# A minibinder against a Chitinophagaceae sigma-70 factor

The surface covered by the binder was a largely hydrophobic stretch of helices and an adjoining loop, edged with charged side chains, on an RNA polymerase sigma-70 factor from Chitinophagaceae. The binder, 66 residues long, lay against it with two helices and its C-terminal residue. All structures and binding outcomes described here were computed, and none was measured.

Target sequence: MRNADQLTNEKSKRLKQQKIPEFEKVFHLFNPALCFFARRLVNDGAIAQDIVTDVFVKLWQKQSDFQTVYSVKAFLYISTRNACLNHNQQVQYQARIRENIRQQSSEVETHEMNEAIHAEVLRQVNKIVNDLPEKCKEVMLLSYTKGLDCHEIARKMSLSVHTVRNQKNRGVHLIKNRFHFSEELVPIL

Starting binder: NDDDDDDDSSSAEIRRQRAIRYYIDEAVNAYREYRRLKKSGGSQEAKDAAMQKSDAALDGLLDELF

Predicted structure:
Amino acid sequence: MRNADQLTNEKSKRLKQQKIPEFEKVFHLFNPALCFFARRLVNDGAIAQDIVTDVFVKLWQKQSDFQTVYSVKAFLYISTRNACLNHNQQVQYQARIRENIRQQSSEVETHEMNEAIHAEVLRQVNKIVNDLPEKCKEVMLLSYTKGLDCHEIARKMSLSVHTVRNQKNRGVHLIKNRFHFSEELVPIL
Amino acid sequence: NDDDDDDDSSSAEIRRQRAIRYYIDEAVNAYREYRRLKKSGGSQEAKDAAMQKSDAALDGLLDELF
């Protein structure tokens, strides 16, 4: 039985101590997850991409203020969330003027936090999948990104269904053993 | 009163996305409860139950993803 609390602390400590890679590498590490996060908040892929792009421009302008990957990640998620909130409030404001209705809701803050948590959980799962042994990784990616069942994957990879099922089970086992919740899983708020 | 059978694949993806959200929420909430119990000196039985819920929800999440 794993000690999730101890493993979570070790992963959190490692993230806090990592030095910032070059801006281009930071962009490639976080851009897909931030776009995924923003899209779930604004429900529009083009607007989500524009918001995330603007956040990276802000990161570029402020990059000397950051010492660790941890602080960059926090900035990226907090800035993206705030930009999505501002966008949604502007949209809601226009709708409320037309309907002549006023609304204040802590539900909006809870929804945004939940979407950030969801995006980060899925980003960590995807990161683990991309680090899996090659055959295992391909099986898991085909299942995750294409929605293929074991028979469809077996045909595509020229493997037996038994082999595909074993690779999927192995992948799930490795993901579960490597996945750990941490305070850094949720953006700093 | 007509059923919308033409959207079965779209409906299945919507249900899958809802299940993914459900399991992430369950895993996170159970983990938060575990941390709260650890801070407050909760019983080992309560802490184990919270971690078991988190682990079970993680299993559900991985079943939906893969």

Each round mutated the current lead, initially the starting binder, and was judged against it.

## Around target Phe181

The first round made Y31F in binder helix 1, where Tyr31 rested on target Phe181. The mutation was predicted to be neutral and was not kept. Phe31 touched Phe181 and also target Ser182, suggesting that the hydroxyl had contributed little.

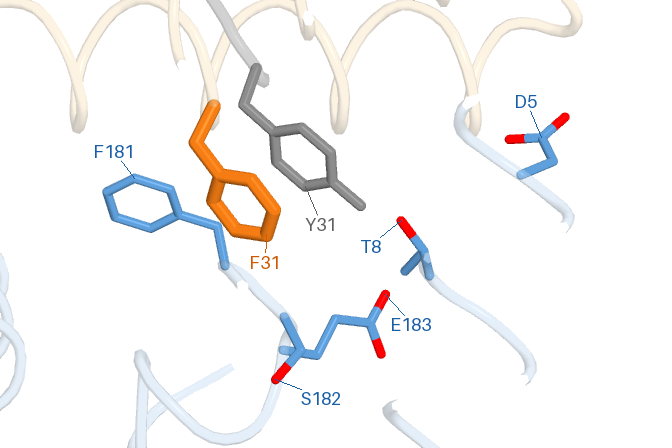
Y31F near target Phe181 and Ser182, with the old side chain gray, the new one orange and target residues blue. Throughout, dashed lines are the polar contacts of just the one model drawn; a bond that most other predictions lack is treated as absent in the text.

S54M replaced a helix 2 serine that only grazed target Phe181. Predicted affinity was about the same, and the lead stood. Methionine did settle against the ring, but this extra contact apparently counted for little.

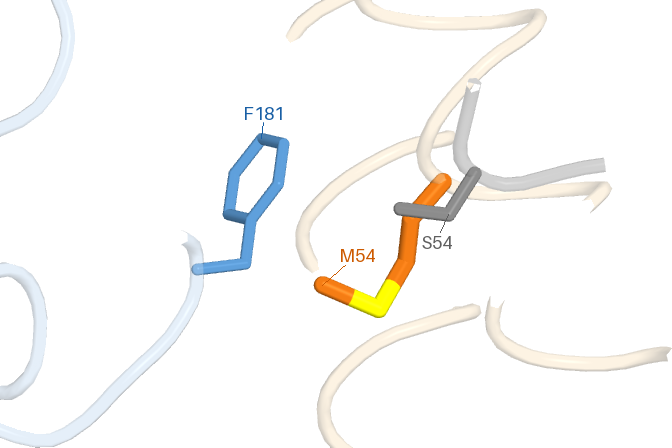
S54M beside target Phe181.

## The binder's C-terminal end and the middle of helix 1

F66M changed the binder's terminal residue, whose ring nestled among target Val125, Val129, Met140, Tyr144 and Ile175 while its backbone hydrogen-bonded to Ser143 and Lys168. The modelled interface deteriorated sharply. Met66 kept those hydrogen bonds and touched Met140, Val172 and Ile175, but lost Val125, Val129 and Tyr144, and the binder shifted. A flexible chain probably could not fill the pocket as the ring had.

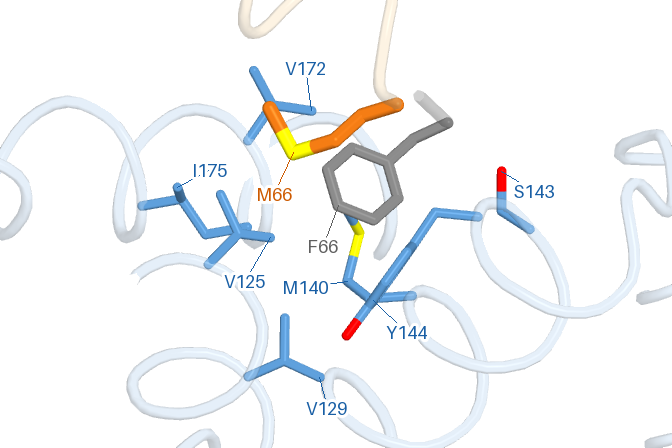
F66M among target Val125, Val129, Met140, Tyr144 and Ile175.

In helix 2, L62P replaced a leucine lying against target Val172, Ile175 and Lys176. The result was a large predicted loss. Pro62 retained Ile175 and Lys176 but no longer reached Val172. Reduced hydrophobic coverage was a likely cause, perhaps compounded by proline's tendency to distort helices.

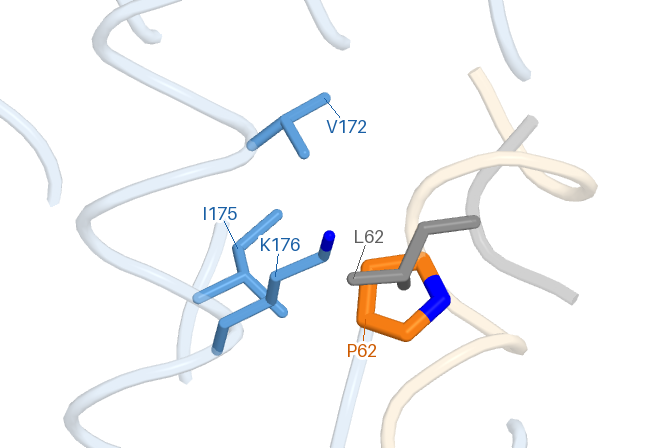
L62P beside target Val172, Ile175 and Lys176.

The next round combined V28F with Y31F in helix 1. Val28 had touched target Ile117 and Phe181, and Tyr31 had touched Phe181. The pair came out ahead in the prediction and became the current lead. Phe28 kept both partners and extended to target Leu185 and Val186, while Phe31 again added Ser182. Since Y31F alone had been neutral, the gain probably came from the larger hydrophobic side chain at position 28.

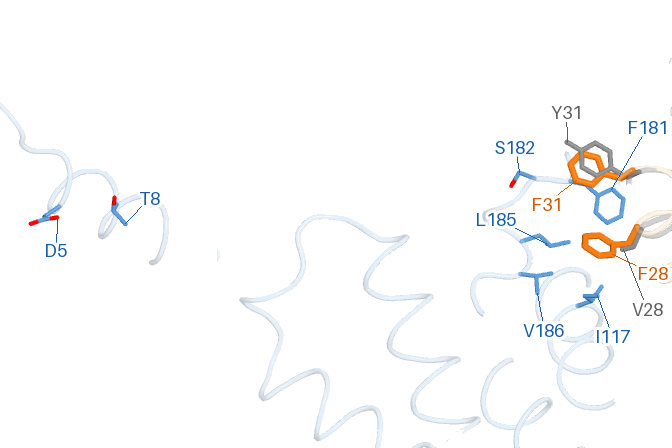
V28F and Y31F near target Ile117, Phe181, Ser182, Leu185 and Val186.

L65E put an acid in helix 2, where Leu65 lay against target Leu122 and Tyr144. It was predicted to be strongly deleterious. Glu65 still touched Leu122 and hydrogen-bonded to target His118, but it left Tyr144. The binder moved, and its Ile24 lost target Val121 and Leu122. One hydrogen bond seemed poor compensation for placing a charge on a hydrophobic surface.

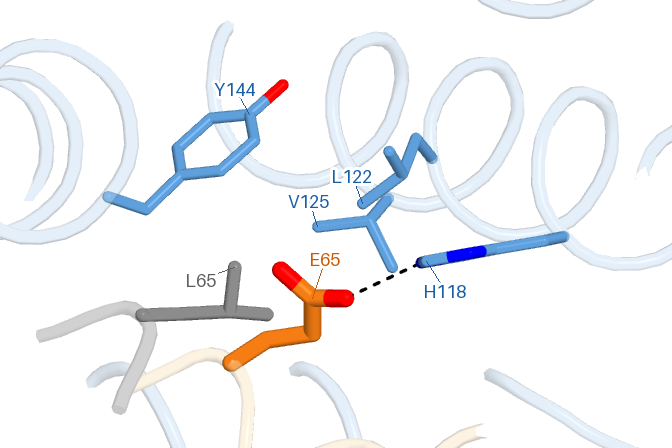
L65E near target His118, Leu122 and Tyr144.

F66I returned to the terminal ring, in its pocket of target Val125, Val129, Met140, Tyr144 and Ile175. Predicted affinity was much lower. Ile66 preserved the backbone hydrogen bonds but leaned only on Met140, Lys168 and Val172. Like methionine, it missed Val125, Val129 and Tyr144, so the pocket appeared to need the size and shape of the ring as well as hydrophobicity.

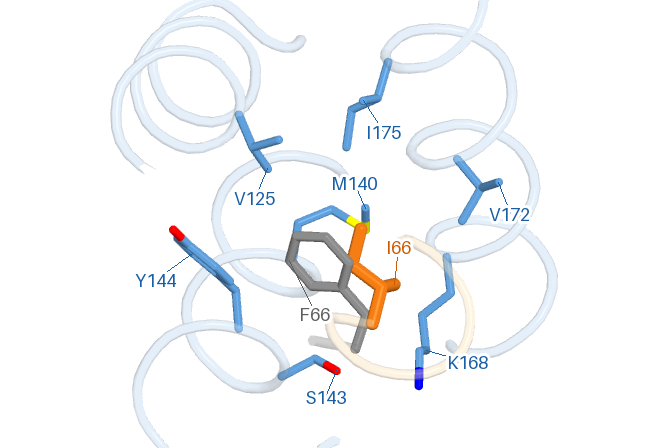
F66I among target Val125, Met140, Tyr144, Lys168 and Val172.

L62Q placed an amide where leucine covered target Val172, Ile175 and Lys176. This variant fell far behind in the prediction. Its position on the target was too uncertain for new contacts to be described. Because glutamine is comfortable in helices, the two substitutions at position 62 together suggested that leucine's hydrophobic packing mattered in its own right.

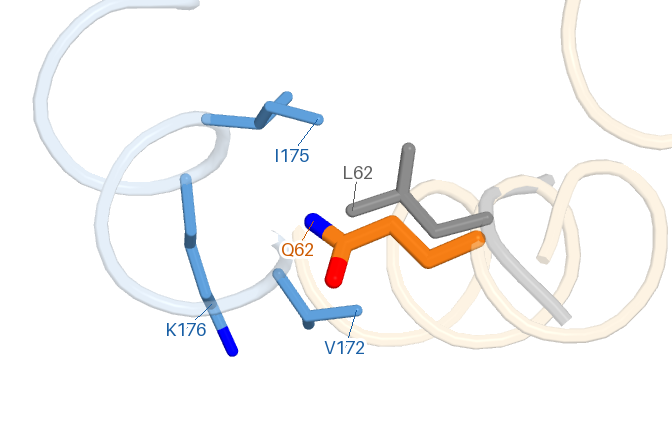
L62Q with target Val172, Ile175 and Lys176.

## Beside target Leu122 and Phe179

I20T altered a helix 1 isoleucine that scarcely reached target Leu122. The modelled interface was essentially unchanged, and the mutation was not retained. Threonine made the same glancing contact, as might be expected of a peripheral position.

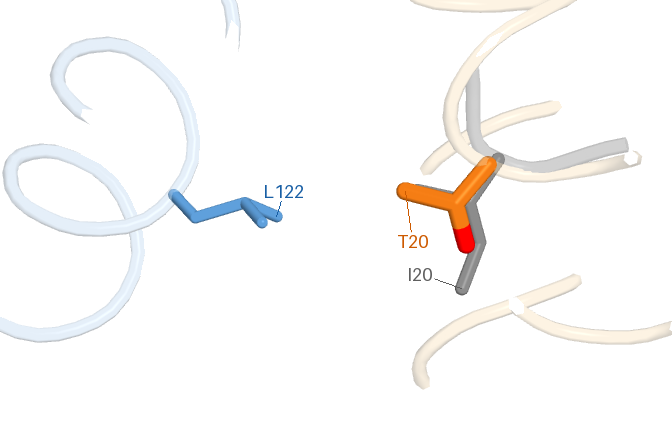
I20T near target Leu122.

L58F enlarged a helix 2 residue that touched target Lys176 and Phe179. The modelled interface improved, and this variant took over as the current lead. Phe58 kept Phe179 and, in place of Lys176, reached target Val125, Ile175 and Phe181. The ring probably filled hydrophobic space that leucine had left open.

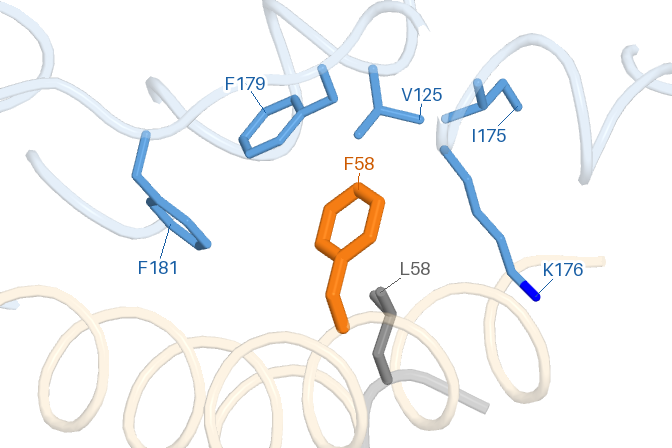
L58F among target Val125, Ile175, Lys176, Phe179 and Phe181.

## Helix 1 and the charged rim

R21Y was paired with L65E. Arg21, in helix 1, lay on target His118 and close to the like charge of target Arg40, while Leu65 touched target Leu122 and Tyr144. A large predicted loss followed. Tyr21 contacted target Phe36, Arg40 and His118, and Glu65 kept only Tyr144. L65E had been strongly deleterious alone and could account for the result, leaving the value of the tyrosine unknown.

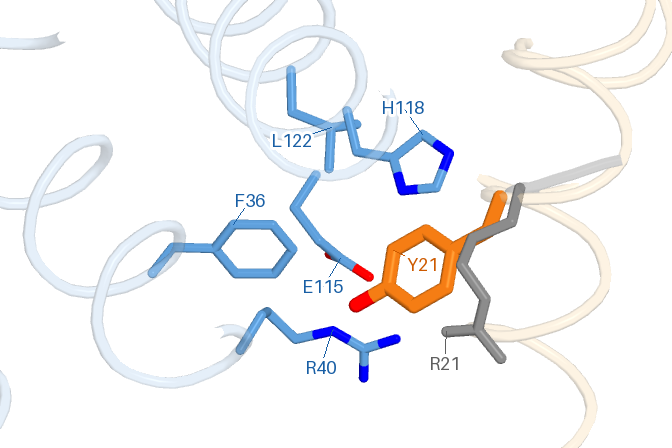
R21Y near target Phe36, Arg40 and His118.

D25R and R35A came together in helix 1. Asp25 had rested on target His118 and hydrogen-bonded to it, and Arg35 had formed a salt bridge with target Asp5. The combination was predicted to be neutral, so the lead stayed. Arg25 merely brushed target Asn114, and Ala35 brushed Val186. Either the lost polar contacts were worth little, or new ones offset them, such as a salt bridge from binder Arg21 to target Glu115.

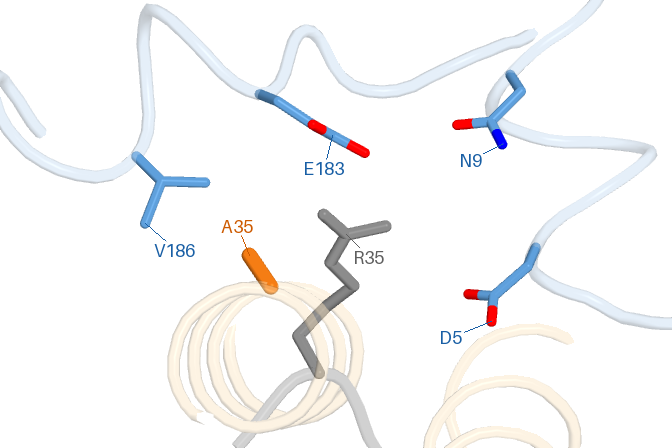
R35A near target Asp5, Glu183 and Val186.

R35K and D59N changed the binder's side of two salt bridges, from Arg35 to target Asp5 and from Asp59, in helix 2, to target Lys176. Predicted affinity hardly moved, and neither mutation was kept. Lys35 lay against target Glu183, while Asn59 touched and hydrogen-bonded to Lys176. Neither bridge seemed essential, perhaps because water competes well for exposed charges.

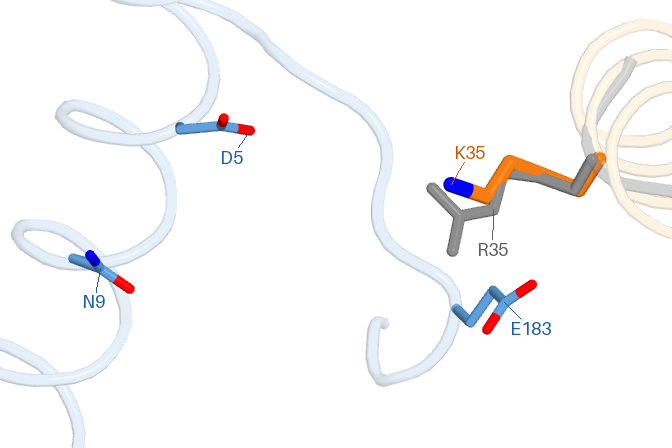
R35K near target Asp5 and Glu183.

R21L replaced the arginine that lay on target His118 near Arg40. It brought a predicted gain and became the current lead. Leu21 kept the His118 contact and added no new partner, so the likely benefit was relief of the repulsion from Arg40. Tyrosine had also removed that charge, but L65E could have masked any benefit.

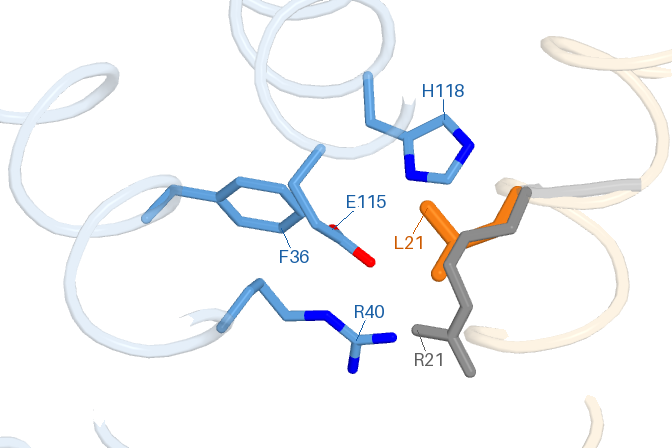
R21L near target Arg40, Glu115 and His118.

A27M and K38Y were introduced together in helix 1, where Ala27 sat against target Phe181 and Lys38 had no consistent partner. The modelled interface deteriorated greatly. Met27 touched target Phe179 and Phe181, and Tyr38 met target Asp5, but binder Phe28 lost target Leu185 and binder Phe58 lost target Val125. Methionine may have crowded those rings, although neither mutation was tested alone.

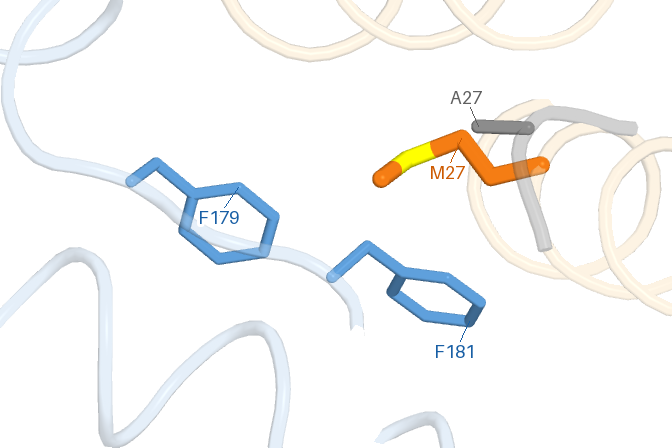
A27M beside target Phe179 and Phe181.

## What the target surface asks of a binder

The best design carried R21L, V28F, Y31F and L58F. It came out far ahead of the starting binder in the prediction, with a confidently modelled interface.

Final binder: NDDDDDDDSSSAEIRRQRAILYYIDEAFNAFREYRRLKKSGGSQEAKDAAMQKSDAAFDGLLDELF

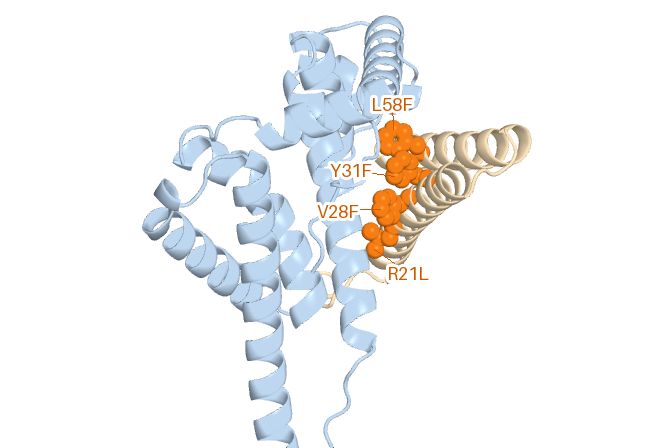
The final complex, with the target pale blue, the binder pale orange and the side chains that differ from the start as orange spheres.

The predictions favored a continuous hydrophobic face with phenylalanine at three binder positions. Phe66 filled the pocket lined by target Val125, Val129, Met140, Tyr144 and Ile175, Phe58 lay against target Ile175 and Phe179, and Phe28 spanned target Ile117, Phe181 and Leu185. They also favored leucine at position 62, against target Ile175 and Lys176, and at position 65, against target Leu122 and Tyr144. Binder Ile24, never varied, covered target His118, Val121 and Leu122. At position 21, near target Arg40, uncharged leucine was preferred to arginine.

Binder positions 20, 25, 31, 35, 54 and 59 tolerated the mutations tried, some only in pairs. The predictions argued against smaller, non-aromatic residues at 66, proline or glutamine at 62, an acid at 65, and enlarging 27 and 38 together.